# Side-chain changes in a minibinder for a 2OG-Fe(II) oxygenase

The target is a 2OG-Fe(II) oxygenase from Pseudomonadota.

Target sequence: MRRRGVAGPRDRLGSPRNRQRTPRESRRSPGGTMAVRLNLAVRGLFATPVAALEVPDAGRINAALSRAILARRDAHPSVQASNAGGWHSDRDILGWGGAEAAEVIELAKGVAAQLTADRAGAPIRPAWTVSAWANVNTAGHANVAHYHAGAFWSGTYYVEDGGCAADPSLGGEFEMLDPRGPGPGMYAPALKFTGDGASVGGAETIRPKPGLLILFPSWLMHQVRPYRGAGTRISVAFNFSLPA

Starting binder sequence: MRVIDLKSEDGKYVVRIVELSSDPENVPVLYMVYRLDGDNLTYIEKAEEYKGEIHFTDDGKERKVKL

The predicted pose of the binder on its target:
Amino acid sequence: MRRRGVAGPRDRLGSPRNRQRTPRESRRSPGGTMAVRLNLAVRGLFATPVAALEVPDAGRINAALSRAILARRDAHPSVQASNAGGWHSDRDILGWGGAEAAEVIELAKGVAAQLTADRAGAPIRPAWTVSAWANVNTAGHANVAHYHAGAFWSGTYYVEDGGCAADPSLGGEFEMLDPRGPGPGMYAPALKFTGDGASVGGAETIRPKPGLLILFPSWLMHQVRPYRGAGTRISVAFNFSLPA
Amino acid sequence: MRVIDLKSEDGKYVVRIVELSSDPENVPVLYMVYRLDGDNLTYIEKAEEYKGEIHFTDDGKERKVKL
Repeated sequence: MRRRGVAGPRDRLGSPRNRQRTPRESRRSPGGTMAVRLNLAVRGLFATPVAALEVPDAGRINAALSRAILARRDAHPSVQASNAGGWHSDRDILGWGGAEAAEVIELAKGVAAQLTADRAGAPIRPAWTVSAWANVNTAGHANVAHYHAGAFWSGTYYVEDGGCAADPSLGGEFEMLDPRGPGPGMYAPALKFTGDGASVGGAETIRPKPGLLILFPSWLMHQVRPYRGAGTRISVAFNFSLPA
Repeated sequence: MRVIDLKSEDGKYVVRIVELSSDPENVPVLYMVYRLDGDNLTYIEKAEEYKGEIHFTDDGKERKVKL
């Protein structure tokens, strides 16, 4: 629920209609005959745009991606990045992930284009440089908190969720950290601000689900909480940057 | 977001039209082209619309699908 910006001037309703109307008697102040309507306007400032969608045909896409990614893992050692355990590919999945990797990335670029404008607000179609890779995580694996300096959009696509969508106890959540810190939530944990996206600080989470695609600003600090299941989690992550 | 699949007249291709906005006056569109082999779809490329046609390359040859 959102509210408008700063409060406007007081409203007075002067109607040329019959003055015998008394629709406001239920609003009388103690000892008075009139109440004044106040117009409250609320604005959300410094919003963090996070997009999420379920990719069509995810079953077909994920069967192919899972095969390609697991074959790549079997043949190539892990790269060390934000991964705590697990397997992280080189940032070149578009070279080996097949048509389905290209399909997911092209859809993500289409979404990014929808959500990007120039500084004047006019439509723009940036020629993104794409960096994309795969992660394979099993029991105990996670990704430590980080952000993607030099990119504009970052995102992830879930190929296999390791059962996390059906069982929240398995962890593996994508967790986004409020850049303003935990202030209000820390000192008043029973309270929140009303309105969609109104943060008390701290973190917001998204549970992995096969076929889920997420985009977020590259400056957003985020992590993947430890996976506690016996299955396998597979994801494709990416960054969109302007060409050098 | 809305997705519409259009099968080509020769039955060999599917053009997936991805409408990226619900704003009826300005709907950005992404055209994704697939080869259809029986019940199987293979993604080919993102393509551009020109004068009611989708132009793309399949197996090194230029192809088009009429919208």

Every structure and effect on binding here is a computed prediction, presumably a reasonable guess but never a measurement.

## S21→W

Up, down or flat: where does predicted binding go after S21→W?

Down. The binder's S21, on strand 2, only grazes target Q114, and with tryptophan there the binder has no reliable placement. The large ring may not fit so close to the target's helix. The starting design remains the parent, the best so far and the base for the next change.

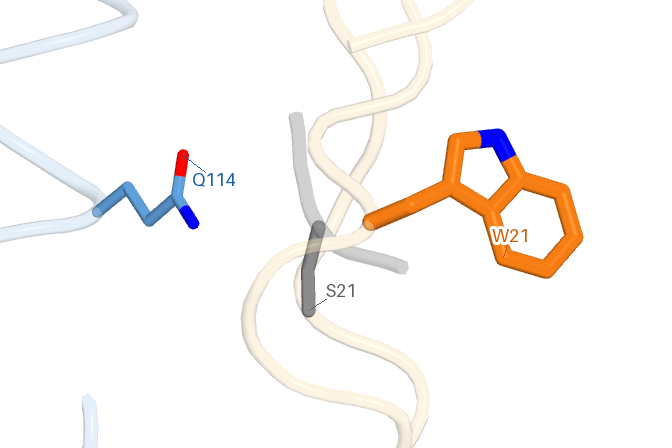
S21→W beside target Q114, with the old side chain in gray, the new one in orange and the target in blue. The close-ups each come from a single predicted structure, whose polar contacts are dashed; the text goes by what most predictions agree on, which may be fewer bonds.

## R16→E + L20→F

Does R16→E + L20→F give better affinity than the parent has?

No, far poorer predicted affinity. In the parent's strand 2, R16 forms a salt bridge with target D57, and L20 rests against target G110 and Q114. This design finds no dependable pose. Glutamate could repel D57 and phenylalanine could crowd the helix, but the two effects cannot be separated.

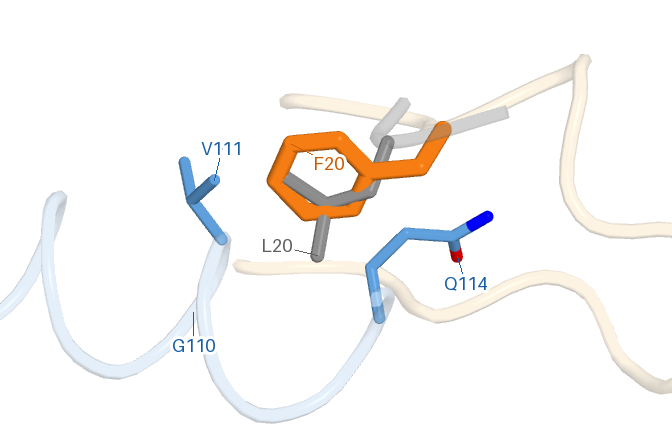
L20→F, overlaid on the parent's pose, with target G110, V111 and Q114.

## P28→S

Is P28→S likely to make the binder stickier toward the target?

Yes, it is predicted to be far stickier. On binder strand 3, proline only brushes target Q114, whereas serine hydrogen-bonds to it. Binder V3 also gains contact with target P56, and binder L30 with target G110, while binder L20 stops packing against Q114. A hydroxyl suits glutamine's amide, and removing proline may also let the strand settle. This design becomes the parent.

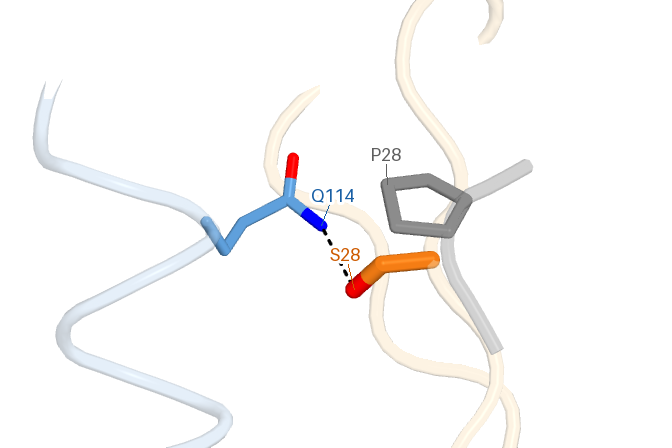
P28→S beside target Q114.

## M32→F

How does M32→F change affinity for the target?

It probably raises it, by the prediction. On binder strand 3, methionine lies against target E103 and L107, and phenylalanine against E106 and L107. A rigid ring plausibly covers the leucine and the glutamate's carbon stem better. Elsewhere, binder K46 gains a salt bridge to target E106, and binder R16 and Y34 pack against target D57 and R60, respectively. F32 is carried forward with S28.

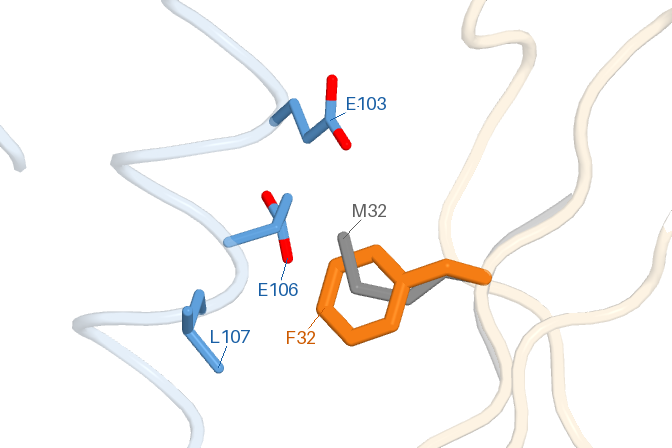
M32→F with target E103, E106 and L107.

## Y43→W

Does predicted binding rise, fall or hold after Y43→W?

It falls steeply. Y43, on binder strand 4, covers target A99, A102 and E103. Tryptophan keeps these and reaches E106, while binder F32 adds contact with E103. The contacts do not explain the loss, though the larger ring may sit awkwardly on this helix. The parent keeps Y43.

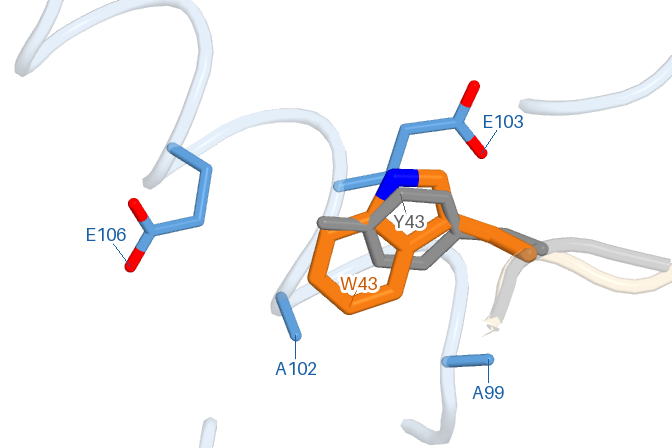
Y43→W with target A99, A102, E103 and E106.

## F32→R

Does F32→R improve on the parent's affinity?

No, the computed affinity is much poorer. Binder F32 lies on target E106 and L107, and the arginine design cannot be placed with confidence. Although the nearby glutamates might seem to invite a positive charge, the position appears to need a nonpolar cover for L107, which methionine and phenylalanine both supply.

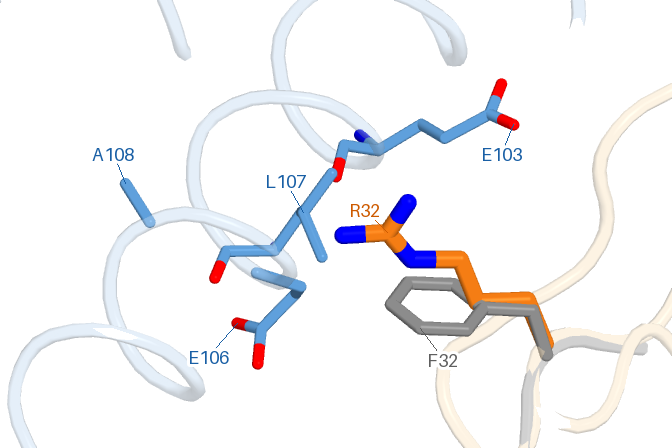
F32→R, overlaid on the parent's pose, with target E103, E106, L107 and A108.

## Y34→H + L41→Q

Is the binder likely to be stickier with Y34→H + L41→Q?

No, it is expected to be far less sticky. Binder Y34 packs against target R60 and E103 and hydrogen-bonds to E103. Histidine keeps the E103 contacts but trades packing on R60 for a hydrogen bond. Binder position 41 skims target D57 and R60 either way, and binder K46 loses its salt bridge to target E106. Reduced nonpolar surface may be the cost, but neither change can be blamed alone.

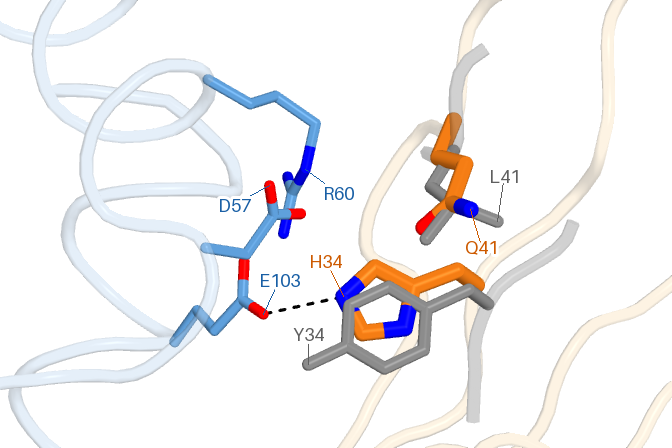
Y34→H + L41→Q with target D57, R60 and E103.

## E48→D

What does E48→D do to affinity?

It probably leaves the modelled affinity unchanged. Either acid in this binder loop forms a salt bridge with target R125. With the shorter aspartate, the binder shifts and its K46 loses the salt bridge to target E106, which suggests that bridge is dispensable here. The parent keeps E48.

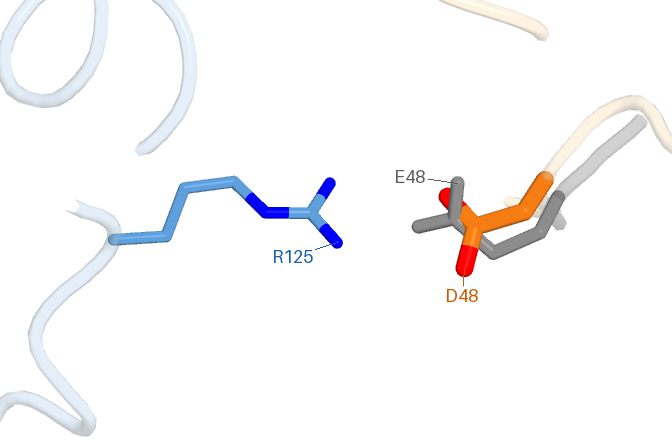
E48→D beside target R125.

## L20→T

After L20→T, is predicted binding up, down or flat?

Far down. In the current parent, L20 nestles against target L53 and V111, a hydrophobic patch spanning a strand and a helix. With threonine, no convincing complex emerges. The shorter, more polar side chain probably cannot fill that space.

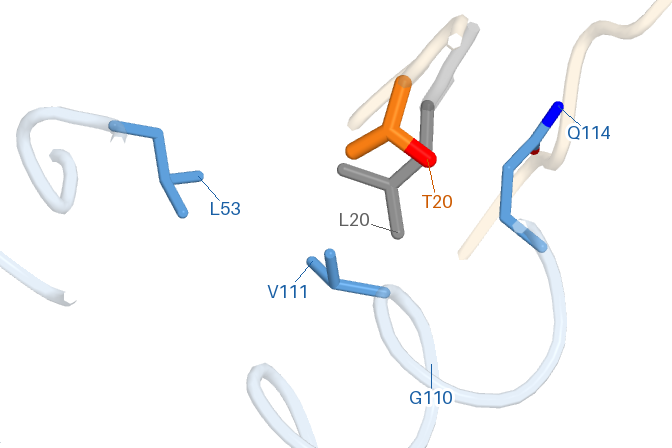
L20→T with target L53, G110, V111 and Q114.

## R16→A + K46→H

Does R16→A + K46→H give higher affinity than the parent's?

No, predicted affinity is much lower. Binder R16 and K46 pack against and form salt bridges with target D57 and E106, respectively. The new design has no trustworthy pose. Alanine has no charge and histidine is mostly neutral, so both pairings are presumably lost, though their shares of the cost are unknown.

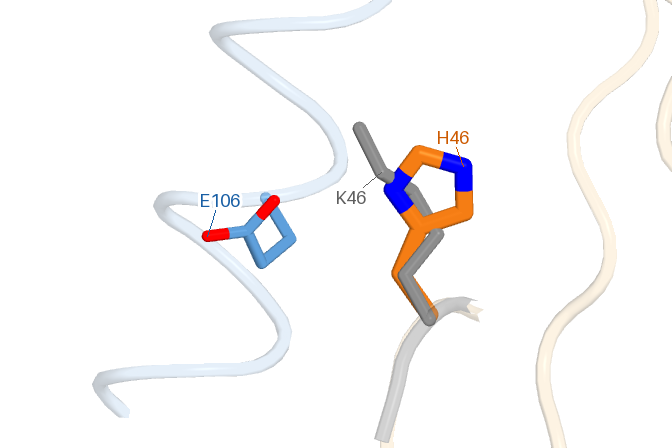
K46→H, overlaid on the parent's pose, with target E106.

## S22→L

Should S22→L make the binder stickier?

No, it is predicted to be about as sticky. Serine, on binder strand 2, has only glancing contact with target Q114 and L115, while leucine packs against both. The added contact brings no evident benefit, perhaps because it lies at the rim of the interface. The parent keeps S22.

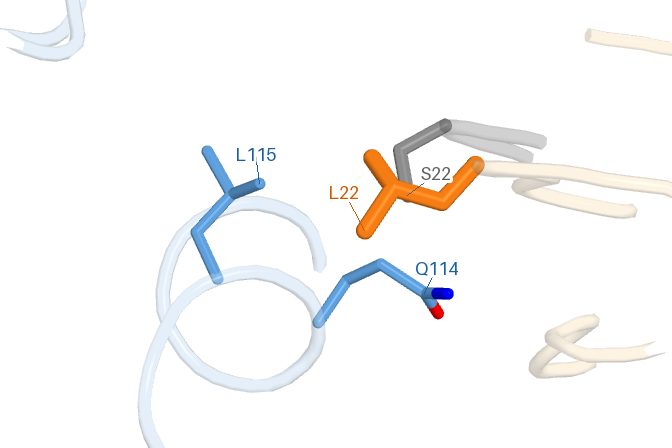
S22→L with target Q114 and L115.

## R16→A + Y43→F

How does affinity respond to R16→A + Y43→F?

It is expected to drop sharply. In the parent, R16 pairs with target D57, and Y43 covers target A99, A102 and E103. With both changed, the binder's placement becomes uncertain. Removing a salt bridge is chemically more drastic than removing a ring's hydroxyl, but this design isolates neither.

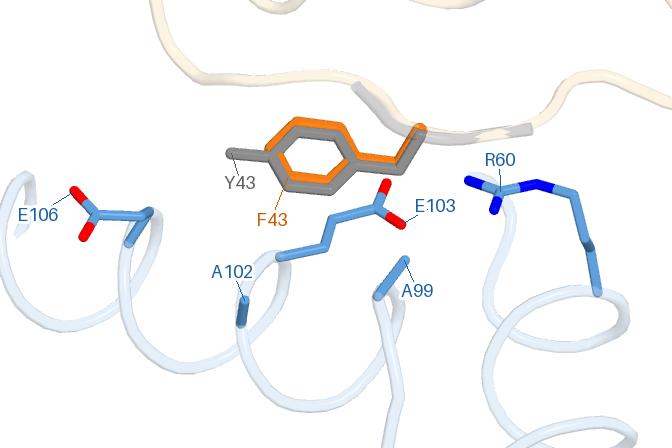
Y43→F, overlaid on the parent's pose, with target R60, A99, A102, E103 and E106.

## M1→E

Up, down or flat: what is the prediction for binding after M1→E?

Down, by a wide margin. The binder's M1, on strand 1, lies against target L53 and P56, whereas glutamate hardly reaches L53 and E54. The binder shifts, and its Y34 stops packing on target R60. A negative charge likely suits neither the nonpolar patch nor the neighbouring acid.

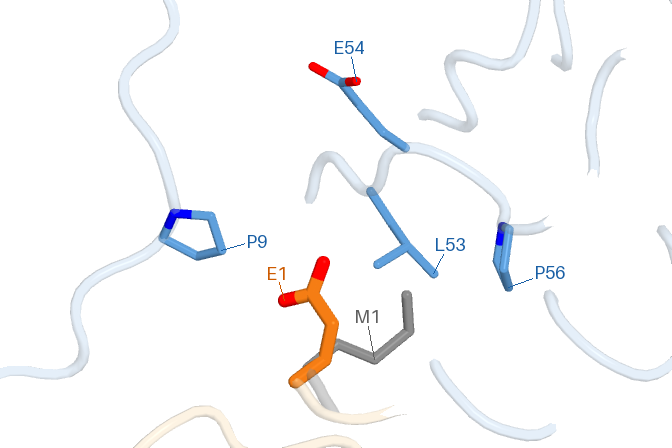
M1→E with target P9, L53, E54 and P56.

## R16→N

Does R16→N yield better affinity than the parent has?

No, far poorer computed affinity. Binder R16 packs against target D57 and pairs with its charge, despite the positive target R60 nearby. Short, neutral asparagine leaves the binder without a reliable pose. Since this change comes alone, it suggests that arginine's reach and charge outweigh any repulsion from R60.

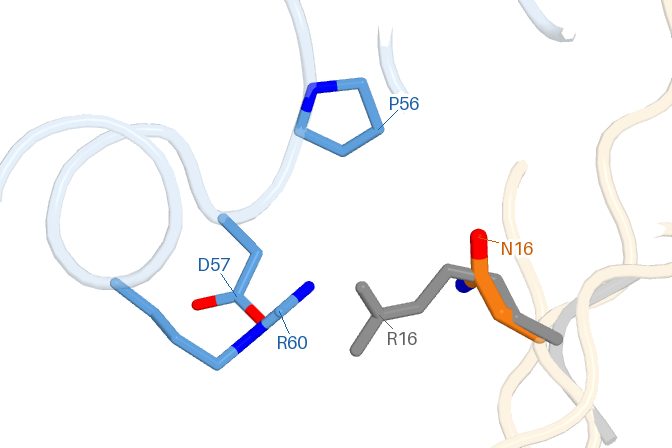
R16→N, overlaid on the parent's pose, with target P56, D57 and R60.

## V18→I + Y43→F

Is V18→I + Y43→F likely to give a stickier binder?

Yes, it is predicted to be stickier. Binder V18, on strand 2, has no consistent target contact, while isoleucine just reaches target L107. The ring at binder position 43 keeps target A102 and E103 and exchanges A99 for E106.

The pose shifts, bringing binder F32 against target E103 and binder L41 against target R60, while a backbone hydrogen bond between binder N26 and target Q114 is lost. Better nonpolar packing may explain the gain, though neither change can take sole credit. Both pass into the new parent.

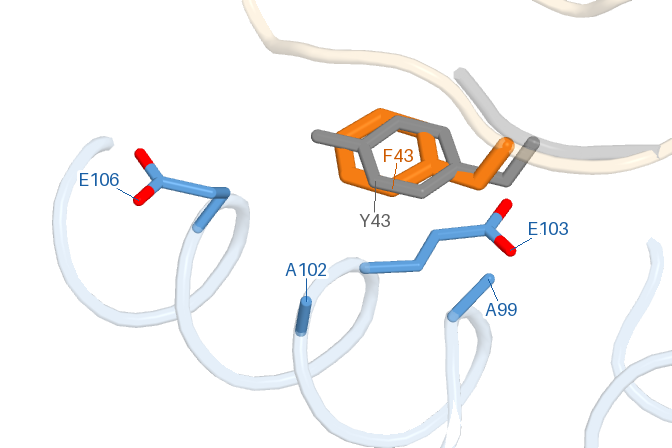
Y43→F with target A99, A102, E103 and E106.

## L20→Q + L41→P

How does L20→Q + L41→P alter affinity?

It is predicted to lower it greatly. Binder L20 packs against target L53 and V111 and has a backbone hydrogen bond with target Q114, while binder L41 leans on target R60. The design has no well-defined pose. Glutamine may be too polar for the patch and proline may disrupt strand 4, and either could be responsible.

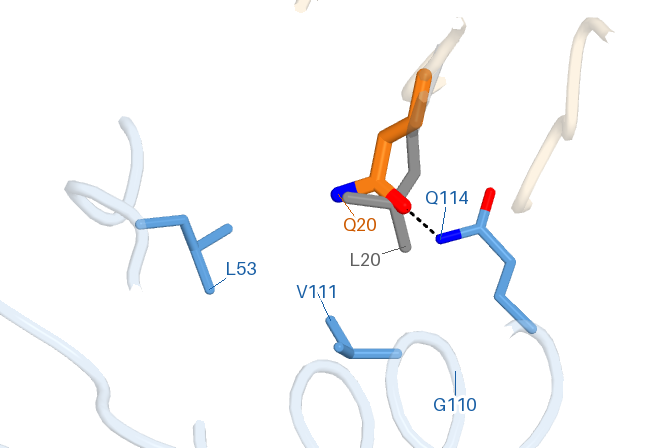
L20→Q with target L53, G110, V111 and Q114.

## R16→H + F32→R

Does modelled binding go up, go down or stay flat with R16→H + F32→R?

It goes far down. The parent's R16 pairs with target D57, and its F32 covers target E103, E106 and L107. With both replaced, no dependable complex is predicted. This agrees with the earlier losses from F32→R alone and from replacing R16, although histidine's own effect is not isolated.

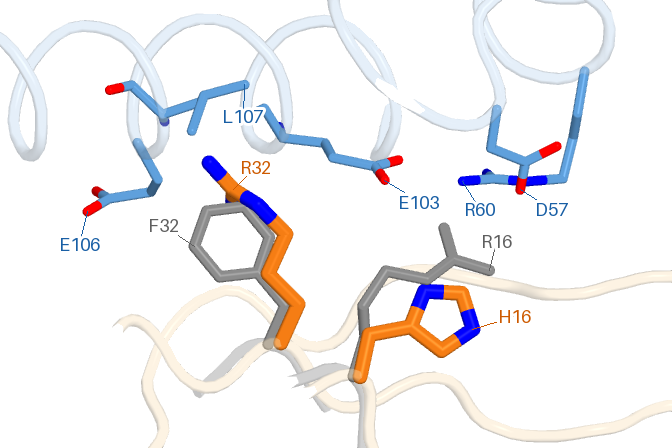
R16→H + F32→R, overlaid on the parent's pose, with target D57, R60, E103, E106 and L107.

## What this target wants from a binder

The best design overall carries V18→I + P28→S + M32→F + Y43→F. It is predicted to bind far better than the start, with a confidently modelled interface.

Final binder sequence: MRVIDLKSEDGKYVVRIIELSSDPENVSVLYFVYRLDGDNLTFIEKAEEYKGEIHFTDDGKERKVKL

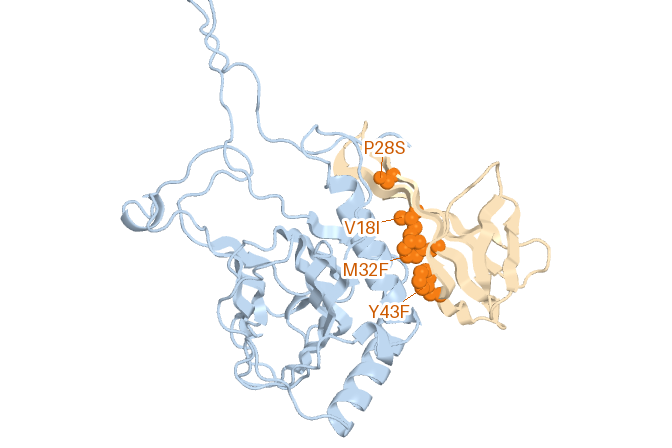
The final complex, with the target in pale blue, the binder in pale orange and the side chains that differ from the start as orange spheres.

The predictions favor a sheet that lays nonpolar side chains across the target's helix and neighbouring strand. Binder M1 covers target L53 and P56, and binder L20 covers target L53 and V111. Phenylalanines at binder positions 32 and 43 share the target's A102, E103, E106 and L107, although the gain with F43 appears only alongside I18.

Around this core, the predictions favor matched polar partners: binder R16 for target D57, binder S28 for target Q114, and binder Y34 for target E103. Either acid at binder position 48 serves for target R125.

They argue against charge at binder positions 1 and 32, a small polar residue at 20, tryptophan at 21 or 43, and giving up R16. Extra contact alone, as with L22 or W43, does not ensure better predicted binding.